# Side-chain changes in a minibinder against a bacterial DNA methyltransferase

A tryptophan marks the site, together with a phenylalanine, a tyrosine and several basic residues. The target is the methylated-DNA--[protein]-cysteine S-methyltransferase of Pseudomonadota, and the binder is a helical protein of 74 residues. All structures and outcomes here are computed, not measured, and real binding may differ.

Target: MPDTTTPTPAQQAVWSVVAAIPRGRVMTYAEVADRAGLGRAARMVSSALRTAPAHMELPWQRVINSQGKISFPKDSAAYIKQYELLLGEGVVFTNGRINLKVFMAEAVIDEQLWAGFFK

Starting binder: QPPLTKDQAISAVMRRLMGYVLDFLYLNFGDDEEAASSDAAIAAAYGGDDSPEARELRRLAREASEELERILNQ

In silico complex, binder last:
């Protein structure tokens, strides 16, 4: 069965959580890890994002740090690229921070859980 | 397999860069996500003296940043 080219269950779980973040919403690295069943091990999220196949369409821009910030220096090309993508999705930055109470993705899991409960 | 589109190439480099920078941050700040998220910690990922592991992650992050700039300037 799988060799070094086959995704692990942990990688697949992270990719699934990230892929489900809606346009115009964000999630922190620790929250991605938690929803992927990995505790709050943010390092596993970063490793999974780095190793994702290049052709895989992941909304990587929607993952930010626990302070609501992009984890690149503000003048870097990487910061600007992520900032522009999020701005184009309608995400608002105030003093370099995204208000997580407004923009954190949260409702989908509750609806799925609730719907399954009343089947 | 088909060559990557410009958007796919940007995505691949960004995800690698996110990985290297965050691995550096958590290597140096442990599981303290608040400390790892600070402006000072993020800036340190691009400079300073470190263990061999941290220096390699910083080197990879700088190489990926240069690759990103080349792609963006096409």

The binder's first helix lies across target W60, F72 and Y29, while its second and third meet the target loop running from N65 to P73. Each candidate mutates the best design so far and is compared with it.

## 1. R16A/M18F/S37A

As a result of R16A/M18F/S37A, predicted affinity is lost. In the first helix, A16 hardly reaches target R50, while F18 keeps the methionine's aromatic partners and adds target L49. In the second helix, A37 lacks serine's hydroxyl and gives up hydrogen bonds to target N65 and S66. These losses may outweigh the added packing, although no mutation is isolated.

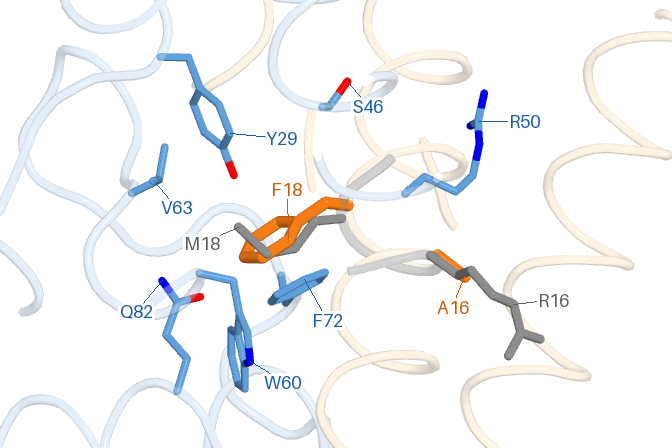
M18F and R16A near target Y29, R50, W60 and F72, with old side chains gray, new ones orange and target residues blue. Here and below, any dashes link polar atoms that lie close in one sampled model; the text follows the consensus of the predictions, so the two can differ.

## 2. S11P/Y20R/L22F

Predicted affinity for the S11P/Y20R/L22F variant goes down sharply, and the model cannot place it reliably. Proline removes the binder's hydrogen bond to target W60 and may distort the first helix. R20 puts a positive charge where tyrosine lay against target R50. Either could matter, as could the bulkier F22.

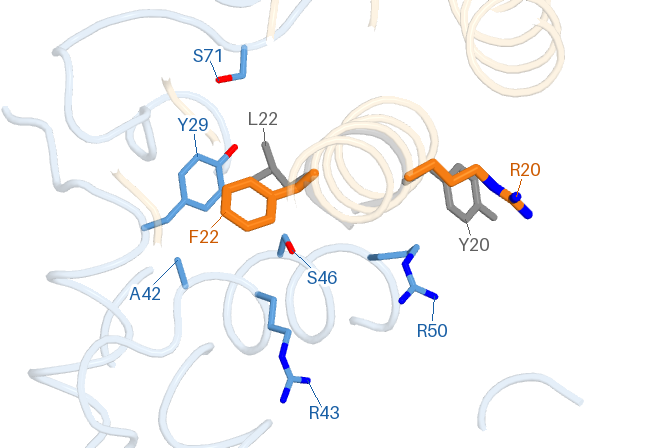
L22F and Y20R with target Y29, R43, S46 and R50.

## 3. S11N

The S11N variant is thought to leave the binder about as able to bind the target. Serine's hydrogen bond to target W60 gives way to contact with that ring and a hydrogen bond to the backbone of target L58. One small polar residue apparently substitutes for another, and the starting design is retained.

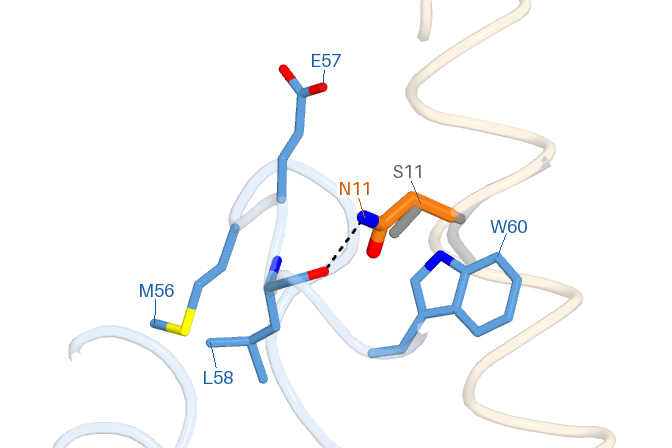
S11N with target E57, L58 and W60.

## 4. L22Q/D49P/E69L

The binder with L22Q/D49P/E69L is a stronger predicted hit, and all three mutations are carried forward. Q22 meets target Y29 and S46 as leucine did, L69 in the fourth helix still touches target A77, and P49 sits in a loop without steady target contact. The contacts do not explain the gain, though glutamine plausibly suits its hydroxyl-bearing neighbors and leucine suits an alanine.

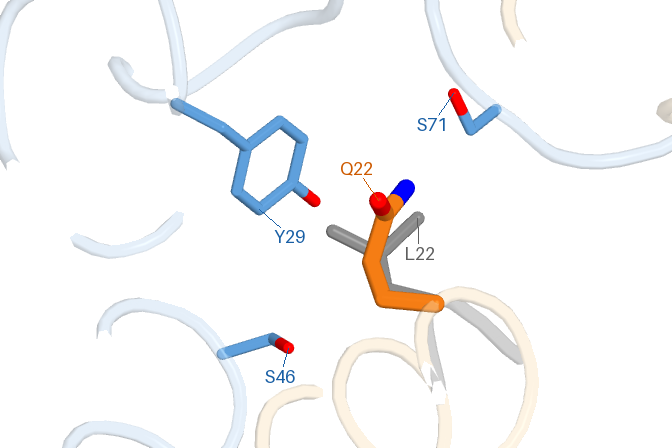
L22Q with target Y29, S46 and S71.

## 5. R16Y/Q22P/L68I

Carrying R16Y/Q22P/L68I, the binder is predicted to be much weaker, and its position on the target is uncertain. The replaced residues touched target R50, Y29 and S46, and A77 and A78, respectively. P22 is a likely culprit because proline breaks backbone hydrogen bonding within a helix, but the other mutations may contribute.

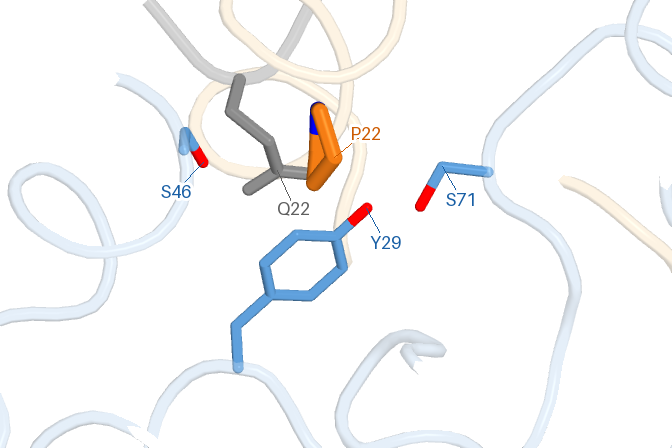
Q22P with target Y29, S46 and S71.

## 6. Q22W/E33W

For the Q22W/E33W variant, the modelled strength of binding grows, and both mutations are kept. W22 offers a broader surface to target Y29 and S46. In the second helix, W33 retains target A30 but loses A42 and S66. Elsewhere, binder M18 gains contact with target L49 and binder D23 pairs with target R50, so the benefit may be partly indirect.

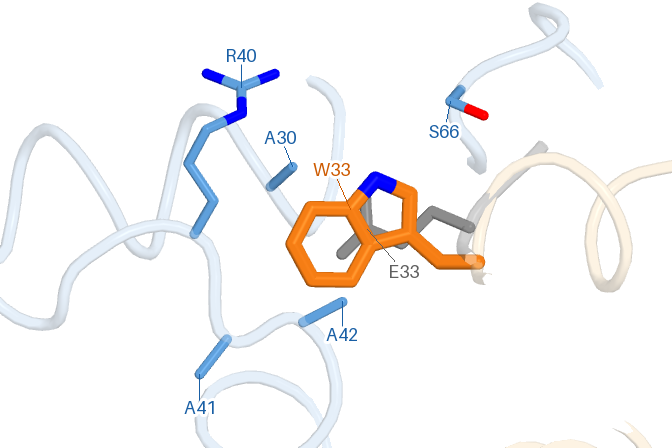
E33W with target A30, A42 and S66.

## 7. V21M

As a result of V21M, predicted affinity is gained, and this becomes the best design so far. Valine in the first helix touches target S71 and F72, and methionine extends to P73 as well. A longer, flexible nonpolar chain probably fills this space better, even though binder Y46 loses its own contact with that proline.

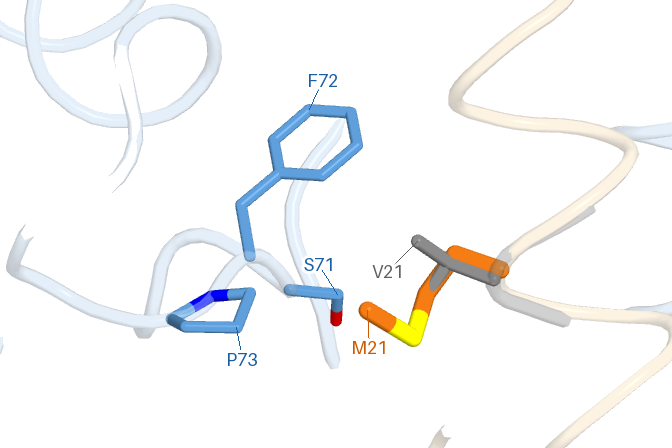
V21M with target S71, F72 and P73.

## 8. Q8E/W22Q/W33E

Predicted affinity for the Q8E/W22Q/W33E variant goes up, and all three mutations are adopted. E8, early in the first helix, adds a hydrogen bond to target H55, which glutamine only touched. Q22 keeps target Y29 and S46, while E33 trades target R40, A42 and R43 for S66. The carboxylate–histidine pairing may help, but it cannot be separated from the removal of the tryptophans.

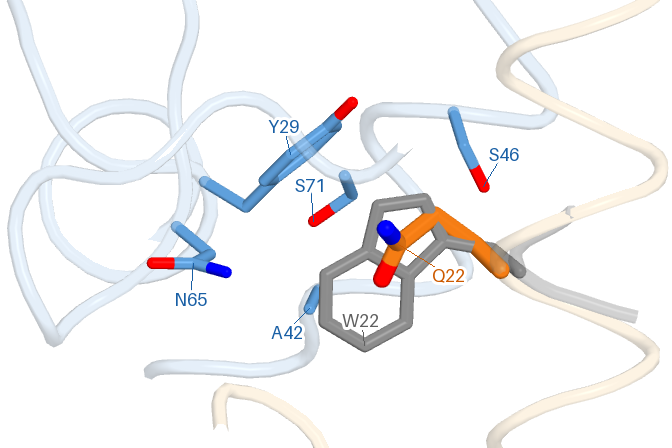
W22Q with target Y29, A42 and S46.

## 9. R15K/D39Y/I42H

The R15K/D39Y/I42H variant is thought to be far less able to bind, and no dependable complex emerges. Binder R15 had hydrogen-bonded to the backbone of target L49 and A52, an arrangement lysine's single amino group may not reproduce. In the third helix, Y39 cannot form the salt bridge to target K69, and H42 brings polarity to target F72 and P73.

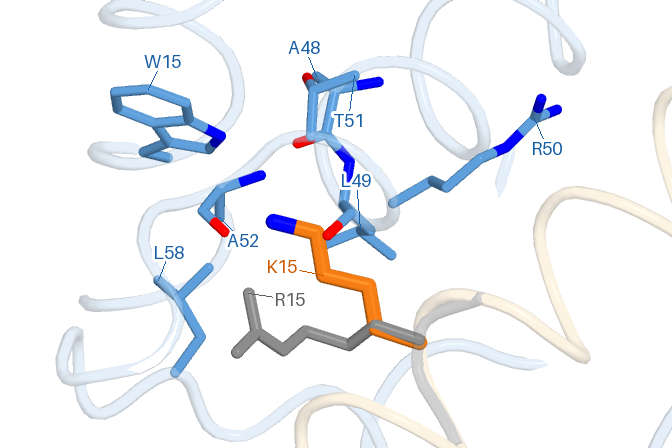
R15K, laid onto the earlier design's pose, with target L49, R50 and A52.

## 10. Q22L

The binder with Q22L is a much weaker predicted hit. Leucine touches the same target Y29 and S46, yet binder R15 loses its hydrogen bonds to the target backbone and binder M14 loses target K81. The first helix may sit differently, but the local contacts do not explain so large a drop on restoring the starting residue.

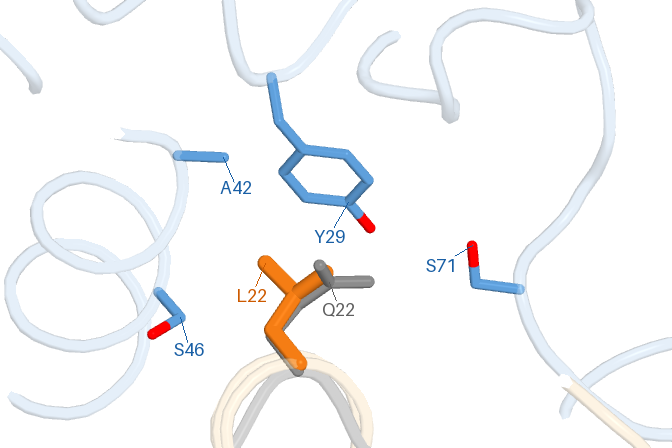
Q22L with target Y29, A42 and S46.

## 11. I10Q/Q22F

Carrying I10Q/Q22F, the binder is expected to be weaker. Q10 in the first helix adds a hydrogen bond to target K81, and F22 spreads beyond target Y29 and S46 to A42 and R43. Binder E34 loses its backbone hydrogen bond to target Q67, which may count against it. Added contacts alone do not guarantee a better prediction.

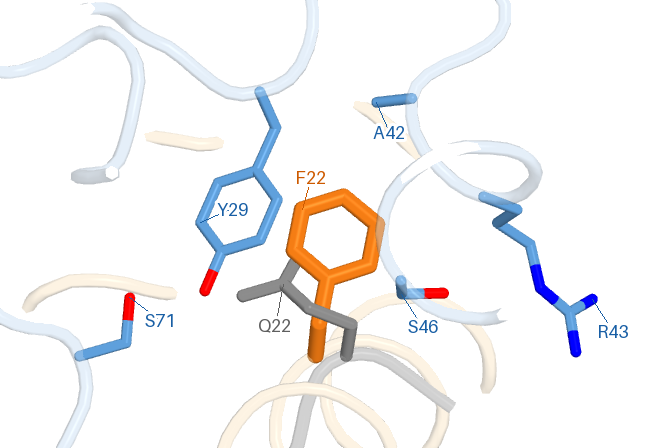
Q22F with target Y29, A42, R43 and S46.

## 12. Q1S/G19W/S38H

For the Q1S/G19W/S38H variant, predicted binding strength shrinks greatly, and the model settles on no clear arrangement. The original residues only graze the target: binder Q1 at H55, G19 at S46 and R50, and S38 at Q67. Glycine may leave necessary clearance on the first helix that tryptophan fills, although this mutation is not isolated.

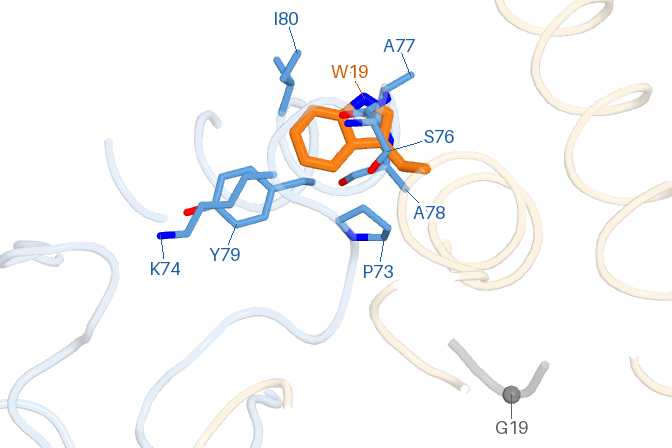
G19W, laid onto the earlier design's pose, with target P73, K74, A77 and A78.

## 13. R15Y/S37N

As a result of R15Y/S37N, computed affinity is lost. Y15 stays against target L49 and W60 but exchanges arginine's hydrogen bonds to the L49 and A52 backbone for one to L58. N37 keeps the bond to target S66 but loses the backbone bond to N65. Binder E8 also approaches target E57, where like charges may repel.

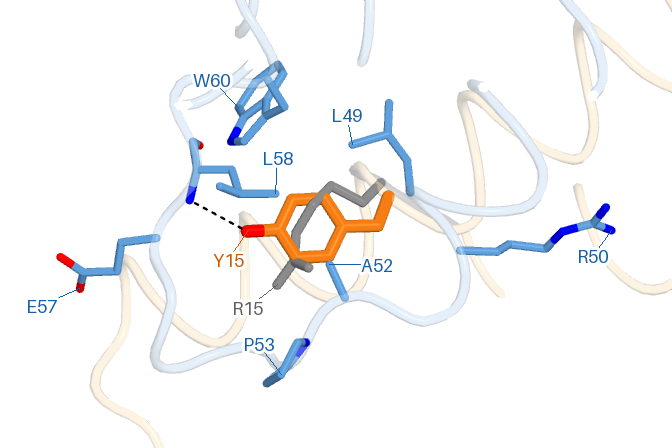
R15Y with target L49, A52, L58 and W60.

## 14. L17I

Predicted affinity for the L17I variant goes down. Both side chains reach target F72 from the first helix, so the contacts offer no explanation. Isoleucine branches closer to the backbone and may fit the ring, or the helix, less comfortably.

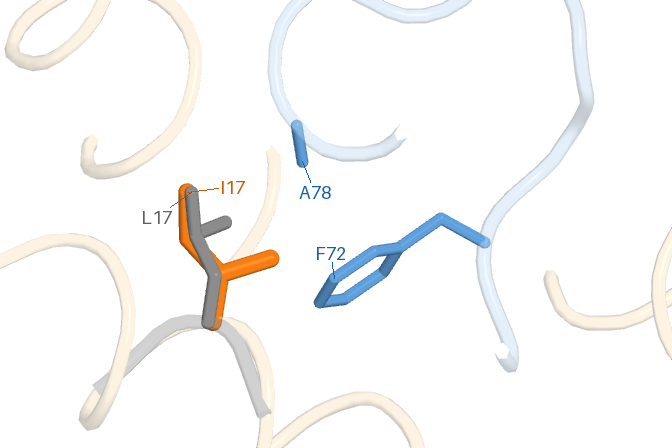
L17I with target F72 and A78.

## 15. I42E

The I42E variant is thought to leave the binder less able to bind. Glutamate forms a salt bridge with target K69 but abandons isoleucine's packing against target S71, F72 and P73. Binder S37 also loses its backbone bond to target N65. An exposed ion pair seems a poor exchange for covering this largely nonpolar patch.

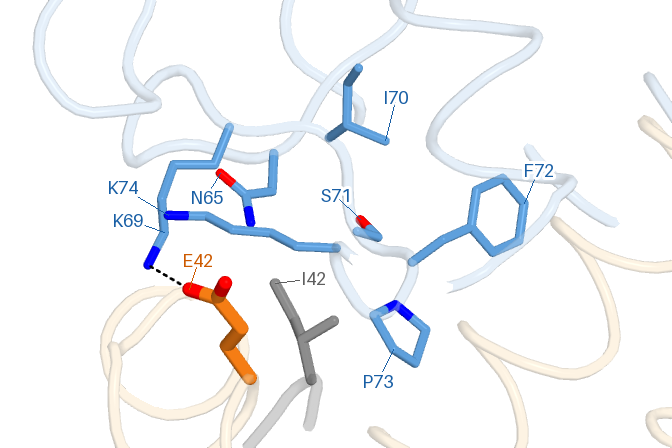
I42E with target K69, S71, F72 and P73.

## 16. S11Y/R15Q/D39S

The binder with S11Y/R15Q/D39S is a far weaker predicted hit. Y11 lies against target E57, L58 and W60 without serine's hydrogen bond. Q15 preserves the bonds to the target backbone but loses packing against L49, and S39 reduces the salt bridge with target K69 to a hydrogen bond. Binder E8 again nears target E57, and these costs may accumulate.

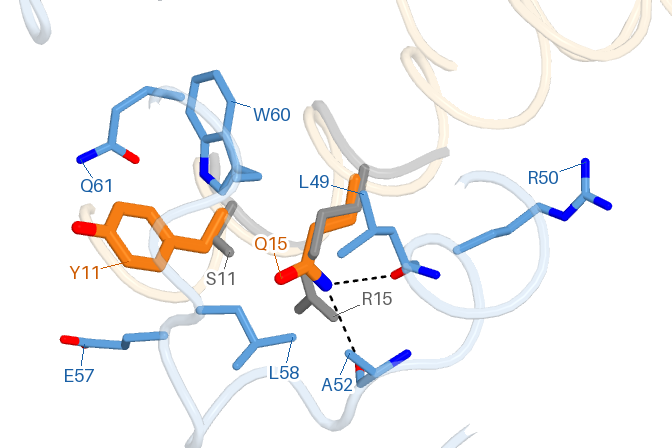
R15Q and S11Y with target L49, A52, E57, L58 and W60.

## 17. Y26E/S37N

Carrying Y26E/S37N, the binder is expected to be weaker. E26 in the first helix adds a salt bridge to target R43, which tyrosine already touched. N37 again lacks the backbone bond to target N65, and binder E34 loses its own to target Q67. Both candidates containing N37 fare worse, suggesting that this loop prefers a smaller neighbor, though neither isolates it.

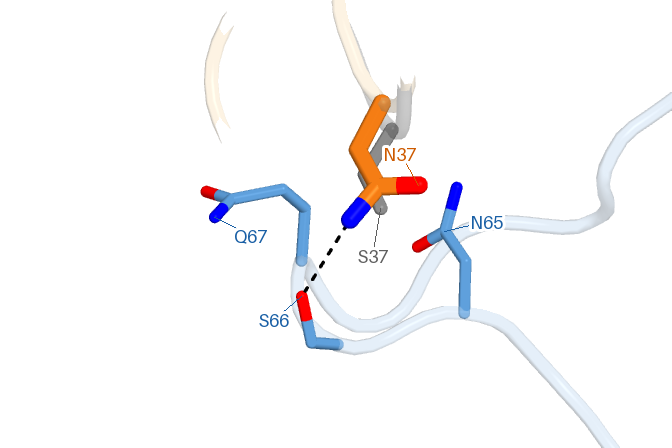
S37N with target N65, S66 and Q67.

## 18. M18N

For the M18N variant, the modelled strength of binding shrinks drastically, and the binder cannot be placed with confidence. Methionine reaches from the first helix to target Y29, W60 and F72. The shorter, polar asparagine probably leaves the space among these rings unfilled and its own amide without good partners.

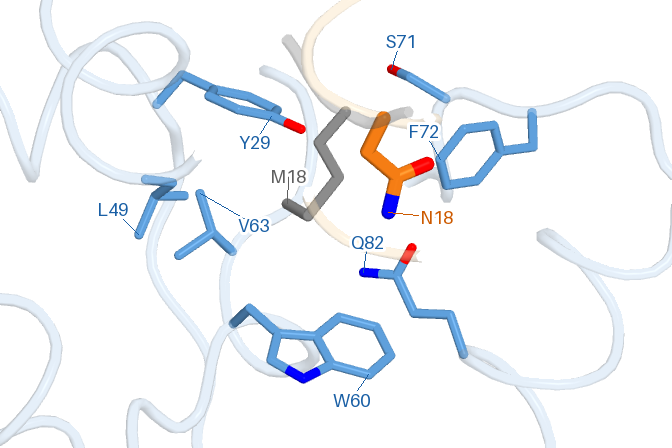
M18N, laid onto the earlier design's pose, with target Y29, W60 and F72.

## 19. P3E/L4Y/L68V

As a result of P3E/L4Y/L68V, much predicted affinity is lost. In the N-terminal loop, E3 loses proline's marginal contact with target H55, and Y4 keeps target A54 but not H55. In the fourth helix, the shorter V68 no longer holds target A77 and A78. Binder D23 also loses its salt bridge to target R43, so the cause may be distributed.

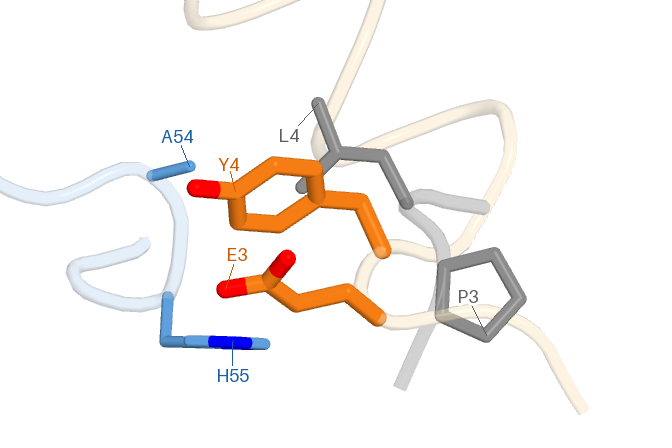
L4Y and P3E with target A54 and H55.

## The resulting design and what the predictions favor

The overall best is candidate 8, which differs from the start by Q8E/V21M/L22Q/D49P/E69L. It is predicted to bind far better than the starting design, with a confidently modelled interface.

Best design: QPPLTKDEAISAVMRRLMGYMQDFLYLNFGDDEEAASSDAAIAAAYGGPDSPEARELRRLAREASEELLRILNQ

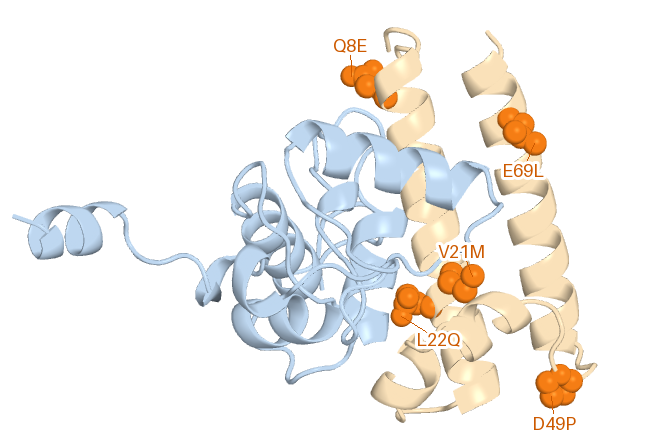
The whole final complex, with the target pale blue, the binder pale orange and side chains that differ from the start as orange spheres.

The predictions favor nonpolar side chains around target Y29, W60 and F72. Single mutations support methionine at binder positions 18 and 21, leucine at 17 and isoleucine at 42, and binder M14 lies in the same patch. Beside target Y29 and S46, binder position 22 does much better with glutamine than leucine, although tryptophan also appears in an improved candidate.

Around this core, the evidence comes mostly from combined mutations and retained contacts. It favors binder R15 against the backbone of target L49 and A52, serine or asparagine at 11 beside target W60, and a small S37 against target N65 and S66. Binder E8 meets target H55, D23 pairs with target R43 and R50, and D39 pairs with target K69. Binder L4 and L68 cover target alanines at the edges.

The predictions disfavor short polar residues among the aromatic rings and trading nonpolar packing for a salt bridge. Less certainly, they also disfavor proline within the first helix, bulk at binder position 19, and changes that bring binder E8 close to target E57.